Sequence changes in a minibinder designed against PorC

The target was the bacterial pyruvate synthase subunit PorC.

Target sequence: MEQVTEIRWHARGGQGAVTAAKMTAEVALSQDKYFQAFPEYGPERSGAPIVAFTRLSDQPIQVYSAIEHPNYVLVLDPTLLDVVDVTAGTGDGAVIIINSEESYDSIAGRPDMTGKKVYTVPATKIALETIKRAIPNTPLIGALAQVSGLFPLDGIVDEVRTSMSKKFSEEVVNANLEAVKRGYKEVSGE

Starting binder sequence: EFVETEEKGELRFEAPKEDVDYYLEEGLVLEVDGKRFRVRTALFEAVNKKIYRFRLKLRRVVKR

The predicted pose of the binder on its target:
């Protein structure tokens, strides 16, 4: 039974959860790790919350079941905290990274965060200041790297540059690189 | 590599990694064997640095 890291991303449509899960997986590939990435779309919820998943391992992954017990949960839309149990299936010590401008103390004090390692990052604010769009996925990837140690920042920067250069101008790519670096620097929590 | 039950299907295939953006498009509908399916889940993993293996879970589209 291989040791795997399992990540669940919570968002609403258009916030880049699928892109974040894909990008994290591609960073893993660039670092000679094995990955699975899979979004799940609700069957009857046009415009509904989106959940995406990433599985990572140093060994080939032979599990294809749903992720029920994630090690890391990333919340791209803090309004989901009052709608969805983002801690569902997590155990003690699971890491919850939340896009919010609210203080760490405010978020960590929520009853559902008991026993979890809670982190906050103002990913939407960062995205507005760098990319000029309220799409928090890129700063959250930076925050994940800082908190988890799964990848070096330089590895994420290189992968973001490579993948986005295929579709976007140098100006847009550079803005996203700044967003990643700021997410890495500005995540706070314990 | 298509398995179908009444309202669900699963499509498994290998394709260049560049095709991933197409299969991850929210709301994607595929036509398989003359039937239309919405992609519910698009799991992908690497075969090598150029080729990904995809597993798409599909739900039959009811036109409205």
């Amino acid at each position: 039974m291989e040791q795997v890291t399992e990540i669940r991303w919570h968002a609403r449509g258009g916030q880049g959860a699928v892109t974040a899960a894909k990008m994290t997986a591609e960073v893993a590939l660039s670092q000679d790790k094995y990955f699975q990435a899979f979004p799940e779309y609700g069957p009857e919820r046009s415009g509904a919350p989106i959940v995406a998943f990433t599985r990572l391992s140093d060994q080939p992954i032979q599990v294809y079941s749903a992720i029920e017990h994630p090690n890391y949960v990333l919340v791209l839309d803090p309004t989901l905290l009052d709608v969805v149990d983002v801690t569902a299936g997590t155990g003690d010590g699971a890491v919850i990274i939340i896009n919010s401008e609210e203080s760490y103390d405010s978020i960590a004090g929520r009853p559902d965060m008991t026993g979890k390692k809670v982190y906050t990052v103002p990913a939407t604010k960062i995205a507005l200041e760098t990319i000029k769009r309220a799409i928090p996925n890129t700063p959250l990837i930076g925050a994940l790297a800082q908190v988890s140690g799964l990848f070096p920042l330089d590895g994420i920067v290189d992968e973001v540059r490579t993948s986005m250069s295929k579709k976007f101008s140098e100006e847009v790519v550079n803005a996203n690189l700044e967003a990643v670096k700021r997410g890495y620097k500005e995540v706070s929590g314990e | 590599e298509f398995v179908e039950t009444e309202e669900k299907g699963e499509l498994r295939f290998e394709a260049p990694k560049e095709d991933v953006d197409y299969y991850l498009e929210e709301g994607l509908v595929l036509e398989v064997d003359g039937k239309r399916f919405r992609v519910r889940t698009a799991l992908f993993e690497a075969v090598n640095k150029k080729i990904y293996r995809f597993r798409l879970k599909l739900r039959r589209v009811v036109k409205r």

All structures and effects on binding described here came from calculation, and none was measured in the laboratory.

Round 1 introduced R40K/F44E/E45K into the binder's fourth strand. Arg40 and Phe44 formed backbone hydrogen bonds with target Tyr41 and Ala37, respectively, and Phe44 also lay against target Lys22 and Phe35. Glu45 contacted target Gln36 and hydrogen-bonded to target Tyr64. The changes were predicted to destabilize the complex greatly, and the variant could not be placed reliably. Putting a charge in an aromatic site and reversing the neighboring charge were both plausible causes.

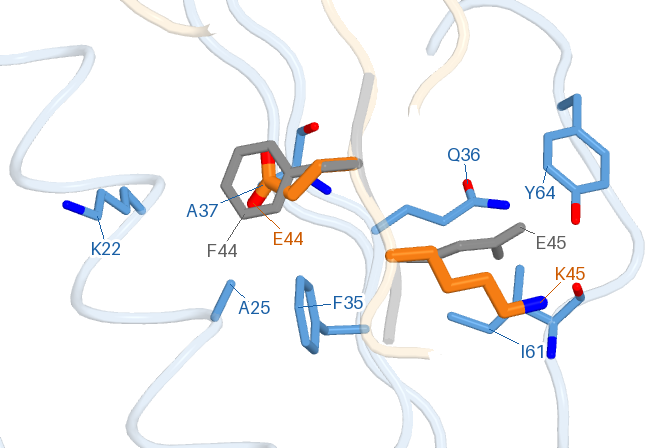
F44E/E45K overlaid on the parent pose near target Lys22, Phe35 and Tyr64, with old side chains gray, new ones orange and target residues blue. In every panel, a dashed line is a polar contact in that particular model; only those that persist from model to model count as bonds in the text.

Round 2 tested K17R/D21S/V39Y. Asp21, in the binder's first helix, formed a salt bridge with target Lys22, whereas Lys17 had no persistent contact and Val39 only grazed target Tyr41. A less stable complex was predicted, with an uncertain pose. Serine cannot supply the charge for that salt bridge, which may have contributed.

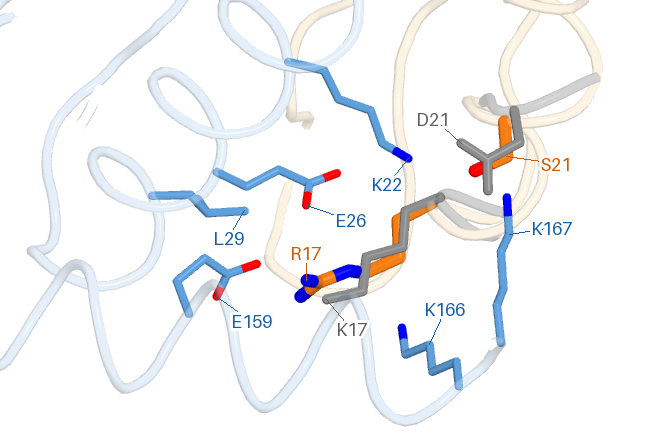
K17R/D21S overlaid on the parent pose near target Lys22 and Glu26.

In round 3, E25R/R40A/E45L replaced a loop glutamate that brushed target Tyr41, the arginine paired with that residue's backbone, and the glutamate bonded to target Tyr64. The predicted destabilization was large, and no dependable pose emerged. Leucine's inability to hydrogen-bond through its side chain offered one explanation.

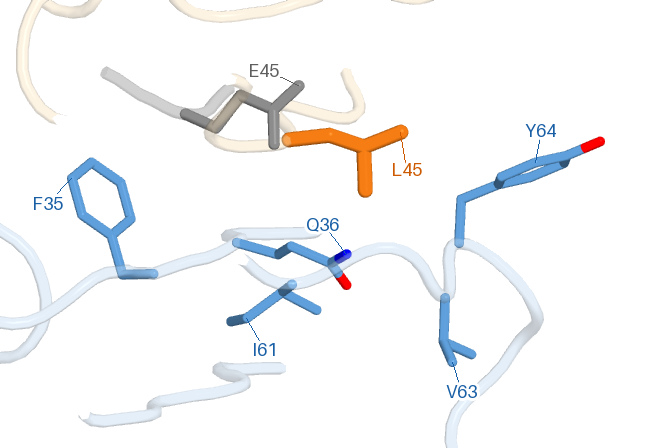
E45L near target Gln36 and Tyr64.

Round 4 made R40K/T41S, where Arg40 paired with target Tyr41 and Thr41 rested on target Phe38. Predicted stability was essentially unchanged, and the parent sequence was kept. Lys40 preserved the backbone bond, while Ser41 traded the Phe38 contact for a hydrogen bond to the backbone of target Pro39. This tolerance suggested that R40K was not the main problem in round 1.

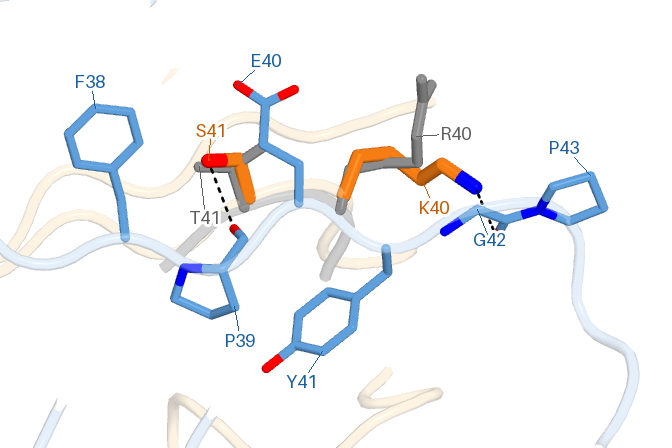
R40K/T41S beside target Phe38, Pro39 and Tyr41.

Round 5 combined E25D/A42F/L43I. Glu25 lay at the margin of target Tyr41, Ala42 lightly touched target Ala37 through Pro39, and Leu43 nestled against target Gln36, Phe38 and Tyr64. This set was predicted to destabilize the complex and left its geometry unresolved. Phenylalanine may have crowded the target strand, or isoleucine's branching may have fitted the leucine site poorly.

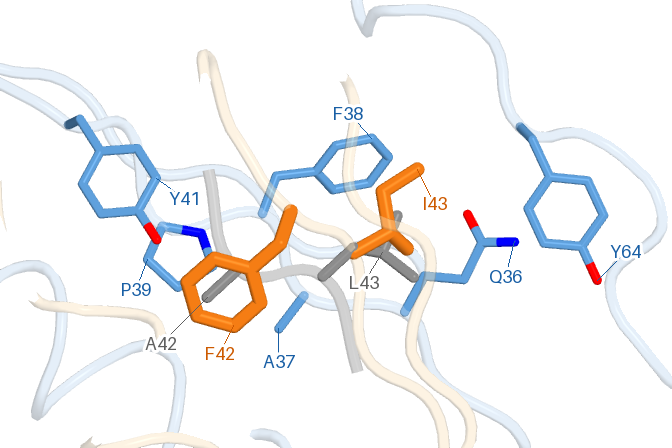
A42F/L43I near target Gln36, Phe38, Pro39 and Tyr64.

The changes in round 6 were L24A/R40K/A42V. Alongside the Arg40 and Ala42 contacts already described, helical Leu24 covered target Val18 and Pro39 and made a backbone hydrogen bond to target Tyr41. Modelled stability fell, and the binder's position was uncertain. Shortening the leucine probably sacrificed hydrophobic contact, although Val42 could also have interfered.

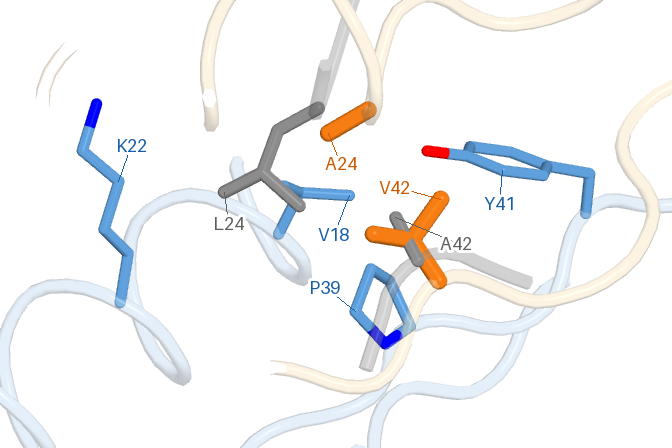
L24A/A42V near target Val18, Pro39 and Tyr41.

Round 7 examined R12F/R36S/R55L. Of these arginines, only Arg55, on the fifth strand, consistently touched the target, at Tyr64. The complex was predicted to be about as stable as before, so the parent sequence stayed. Leu55 still lay against that tyrosine, Phe12 skimmed it, and Ser36 made no lasting contact. Position 55 apparently did not require a positive charge.

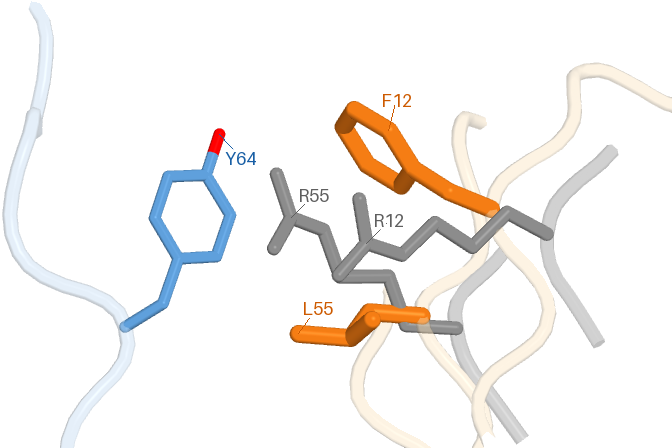
R12F/R55L beside target Tyr64.

In round 8, D21W/R40M altered the binder's salt-bridge partner for target Lys22 and its backbone partner for target Tyr41. Destabilization was predicted, without a trustworthy pose. Methionine can still form backbone bonds, so loss of the aspartate's charge seemed the likelier cause, in keeping with round 2.

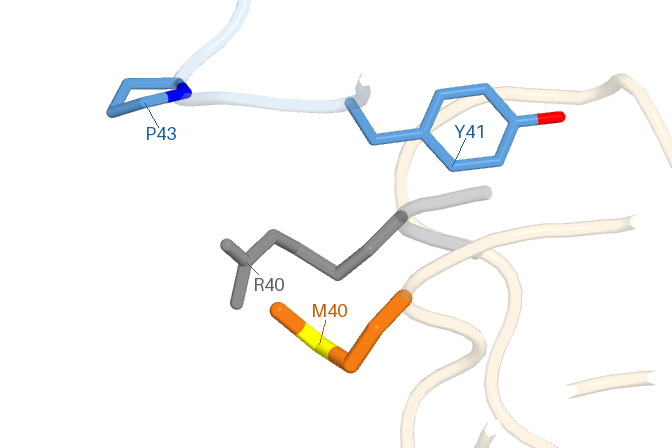
R40M near target Tyr41 and Pro43.

Round 9 applied L43H/Y52A/R55D. Leu43 and Arg55 both contacted target Tyr64, and Tyr52 leaned on target Phe35. The variant was predicted to form a less stable complex, whose arrangement remained unclear. Each change reduced the nonpolar surface offered to the target's aromatic rings, a possible shared reason.

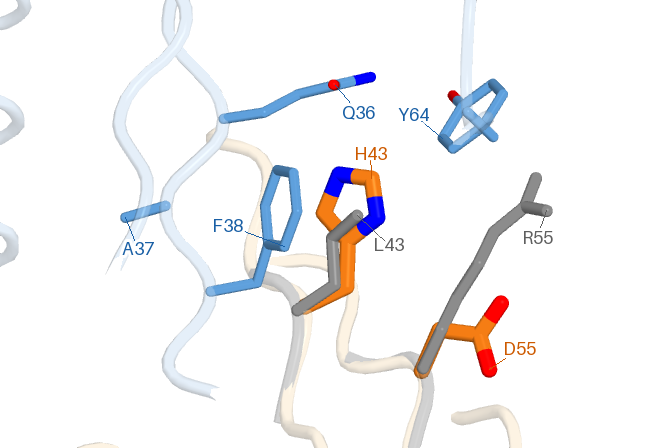
L43H/R55D overlaid on the parent pose near target Gln36, Phe38 and Tyr64.

Round 10 paired T41Q/E45I, replacing the threonine on target Phe38 and the glutamate on target Gln36 and Tyr64. A severe loss of stability was predicted, and no reliable placement was found. As in rounds 1 and 3, the glutamate's hydrogen bond may have been missed, though the longer Gln41 could have added to the effect.

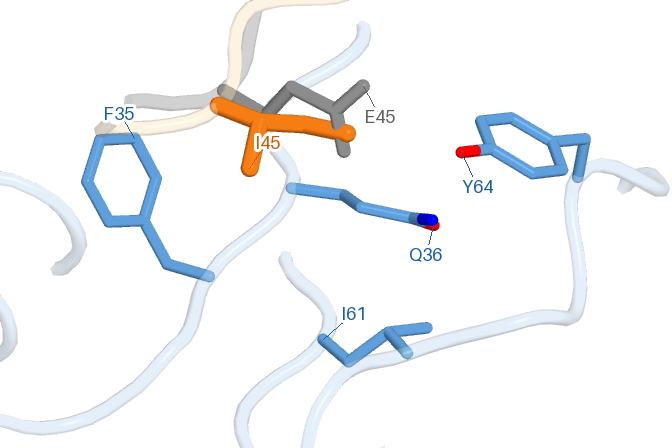
E45I near target Gln36 and Tyr64.

For round 11, R40E/L43K/R55K changed the residue paired with target Tyr41 and both Leu43 and Arg55, which flanked target Tyr64. These changes were predicted to destabilize the complex, and the pose was doubtful. Lys43 would have brought a charge against target Phe38, where a nonpolar group was probably preferred.

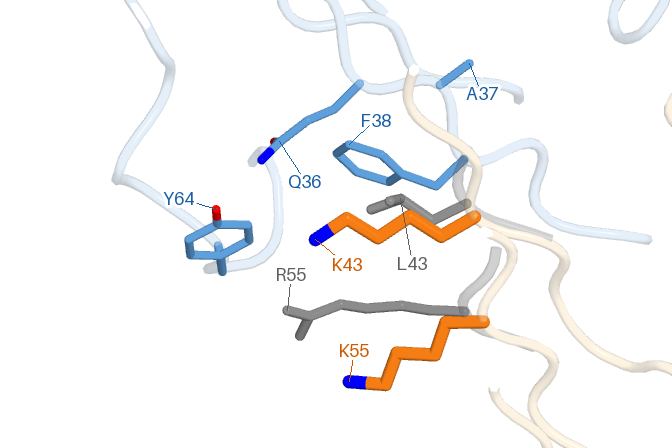
L43K/R55K near target Phe38 and Tyr64.

Round 12 introduced T41S/F44Y/K49R. Thr41 touched target Phe38, Phe44 touched target Lys22, Phe35 and Ala37, and Lys49, in a loop, had no regular partner. The combination was predicted to stabilize the complex and became the parent sequence. Ser41 bonded to the backbone of target Pro39, and Tyr44 kept the Phe35 contact and Ala37 pairing but no longer engaged Lys22. Arg49 found no steady partner. The contacts did not clearly explain the gain, since the serine's bond had also appeared in the neutral round 4.

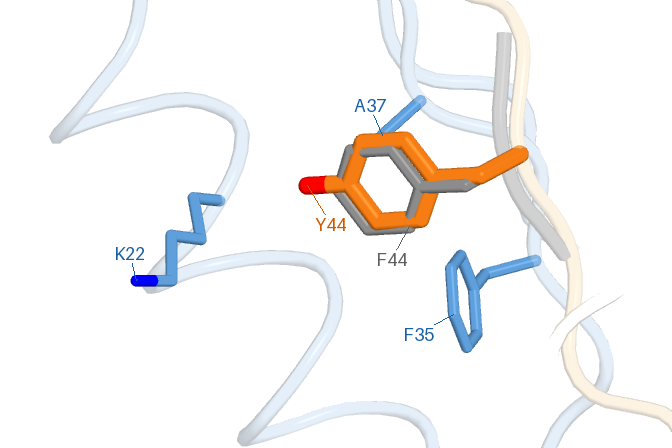
F44Y beside target Lys22, Phe35 and Ala37.

Round 13 tested R38Y/L43S/Y44W. Arg38 had no sustained target contact, whereas Leu43 and Tyr44 lay along the target strand from Phe35 to Phe38. Predicted stability dropped sharply, and the binder could not be positioned with confidence. Serine may have left the leucine site underfilled, and tryptophan may have been too bulky next door.

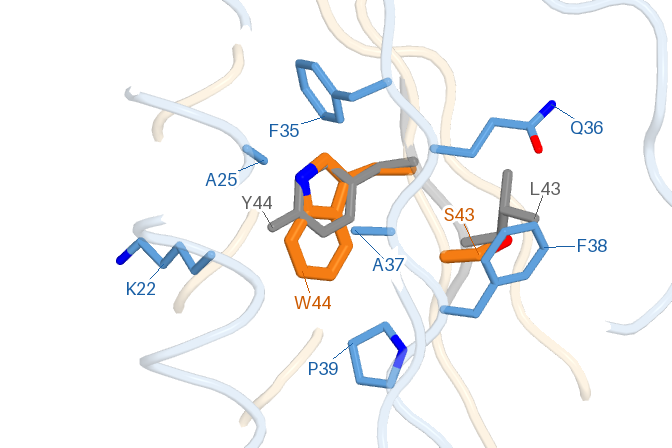
L43S/Y44W near target Phe35, Ala37 and Phe38.

Round 14 made F2E/A42P/Y44F. Phe2 lacked a steady contact, Ala42 only skirted target Ala37 through Pro39, and Tyr44 sat on target Phe35 and Ala37. Stabilization was predicted, and this variant was carried forward. Pro42 fitted against target Pro39 and Tyr41, Phe44 regained target Lys22, and Glu2 remained unengaged. Proline's compact ring may have added contact while stiffening the backbone, but its effect was not isolated.

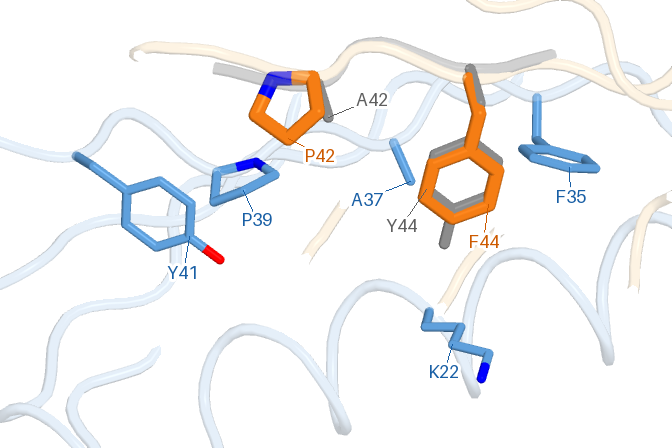
A42P/Y44F beside target Lys22, Phe35, Pro39 and Tyr41.

In round 15, E4D/F44Y changed a first-strand glutamate that grazed target Pro43 and the phenylalanine on target Lys22, Phe35 and Ala37. The pair was predicted to stabilize the complex, giving a new parent sequence. Asp4 remained marginal, and Tyr44 again gave up Lys22 while keeping the other contacts. These differences did not account for the improvement, and because swaps in both directions had accompanied gains, either ring appeared acceptable at position 44.

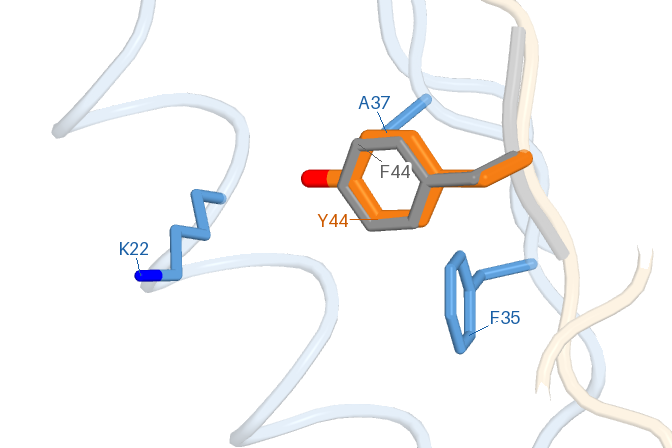
F44Y near target Lys22, Phe35 and Ala37.

Round 16 applied Y44V/E45F to the tyrosine on target Phe35 and Ala37 and the glutamate on target Gln36 and Tyr64. The complex was predicted to be much less stable, with no credible pose. Removing both the ring at 44 and the hydrogen-bonding carboxylate at 45 probably undermined the center of the interface.

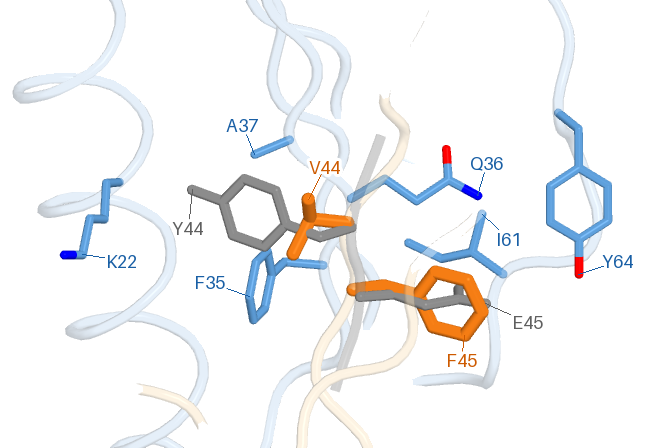
Y44V/E45F near target Phe35, Ala37 and Tyr64.

The best design came from round 15 and carried F2E/E4D/T41S/A42P/F44Y/K49R. It was predicted to form a far more stable complex than the starting binder, with a confidently modelled interface. In that model, Arg49 formed a salt bridge with target Asp32, and Arg40 also reached target Gly42 and Pro43.

Final binder sequence: EEVDTEEKGELRFEAPKEDVDYYLEEGLVLEVDGKRFRVRSPLYEAVNRKIYRFRLKLRRVVKR

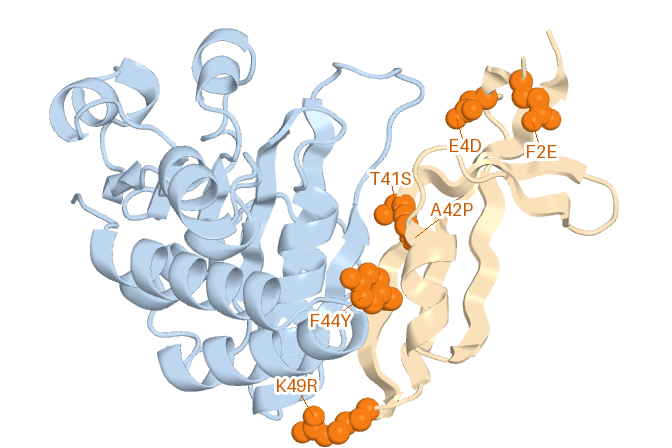
The whole final complex, with the target pale blue, the binder pale orange and side chains differing from the start as orange spheres.

Overall, the predictions favored a binder strand running along target Phe35 to Tyr41, held by backbone bonds from positions 40 and 44. Its preferred side chains were arginine or lysine at 40, a small hydroxyl-bearing residue at 41, proline at 42, leucine at 43, tyrosine or phenylalanine at 44, and glutamate at 45 facing target Tyr64. Around the strand, the models retained binder Asp21 against target Lys22, Leu24 over target Val18 and Pro39, and Ala46 and Tyr52 on target Phe35, with arginine or leucine acceptable at 55. They argued against replacing Glu45, which always accompanied a large predicted loss, and against altering Leu43, removing the charge at 21, or placing charged, small or oversized residues at 44. Because every round combined changes, these individual preferences remained inferences.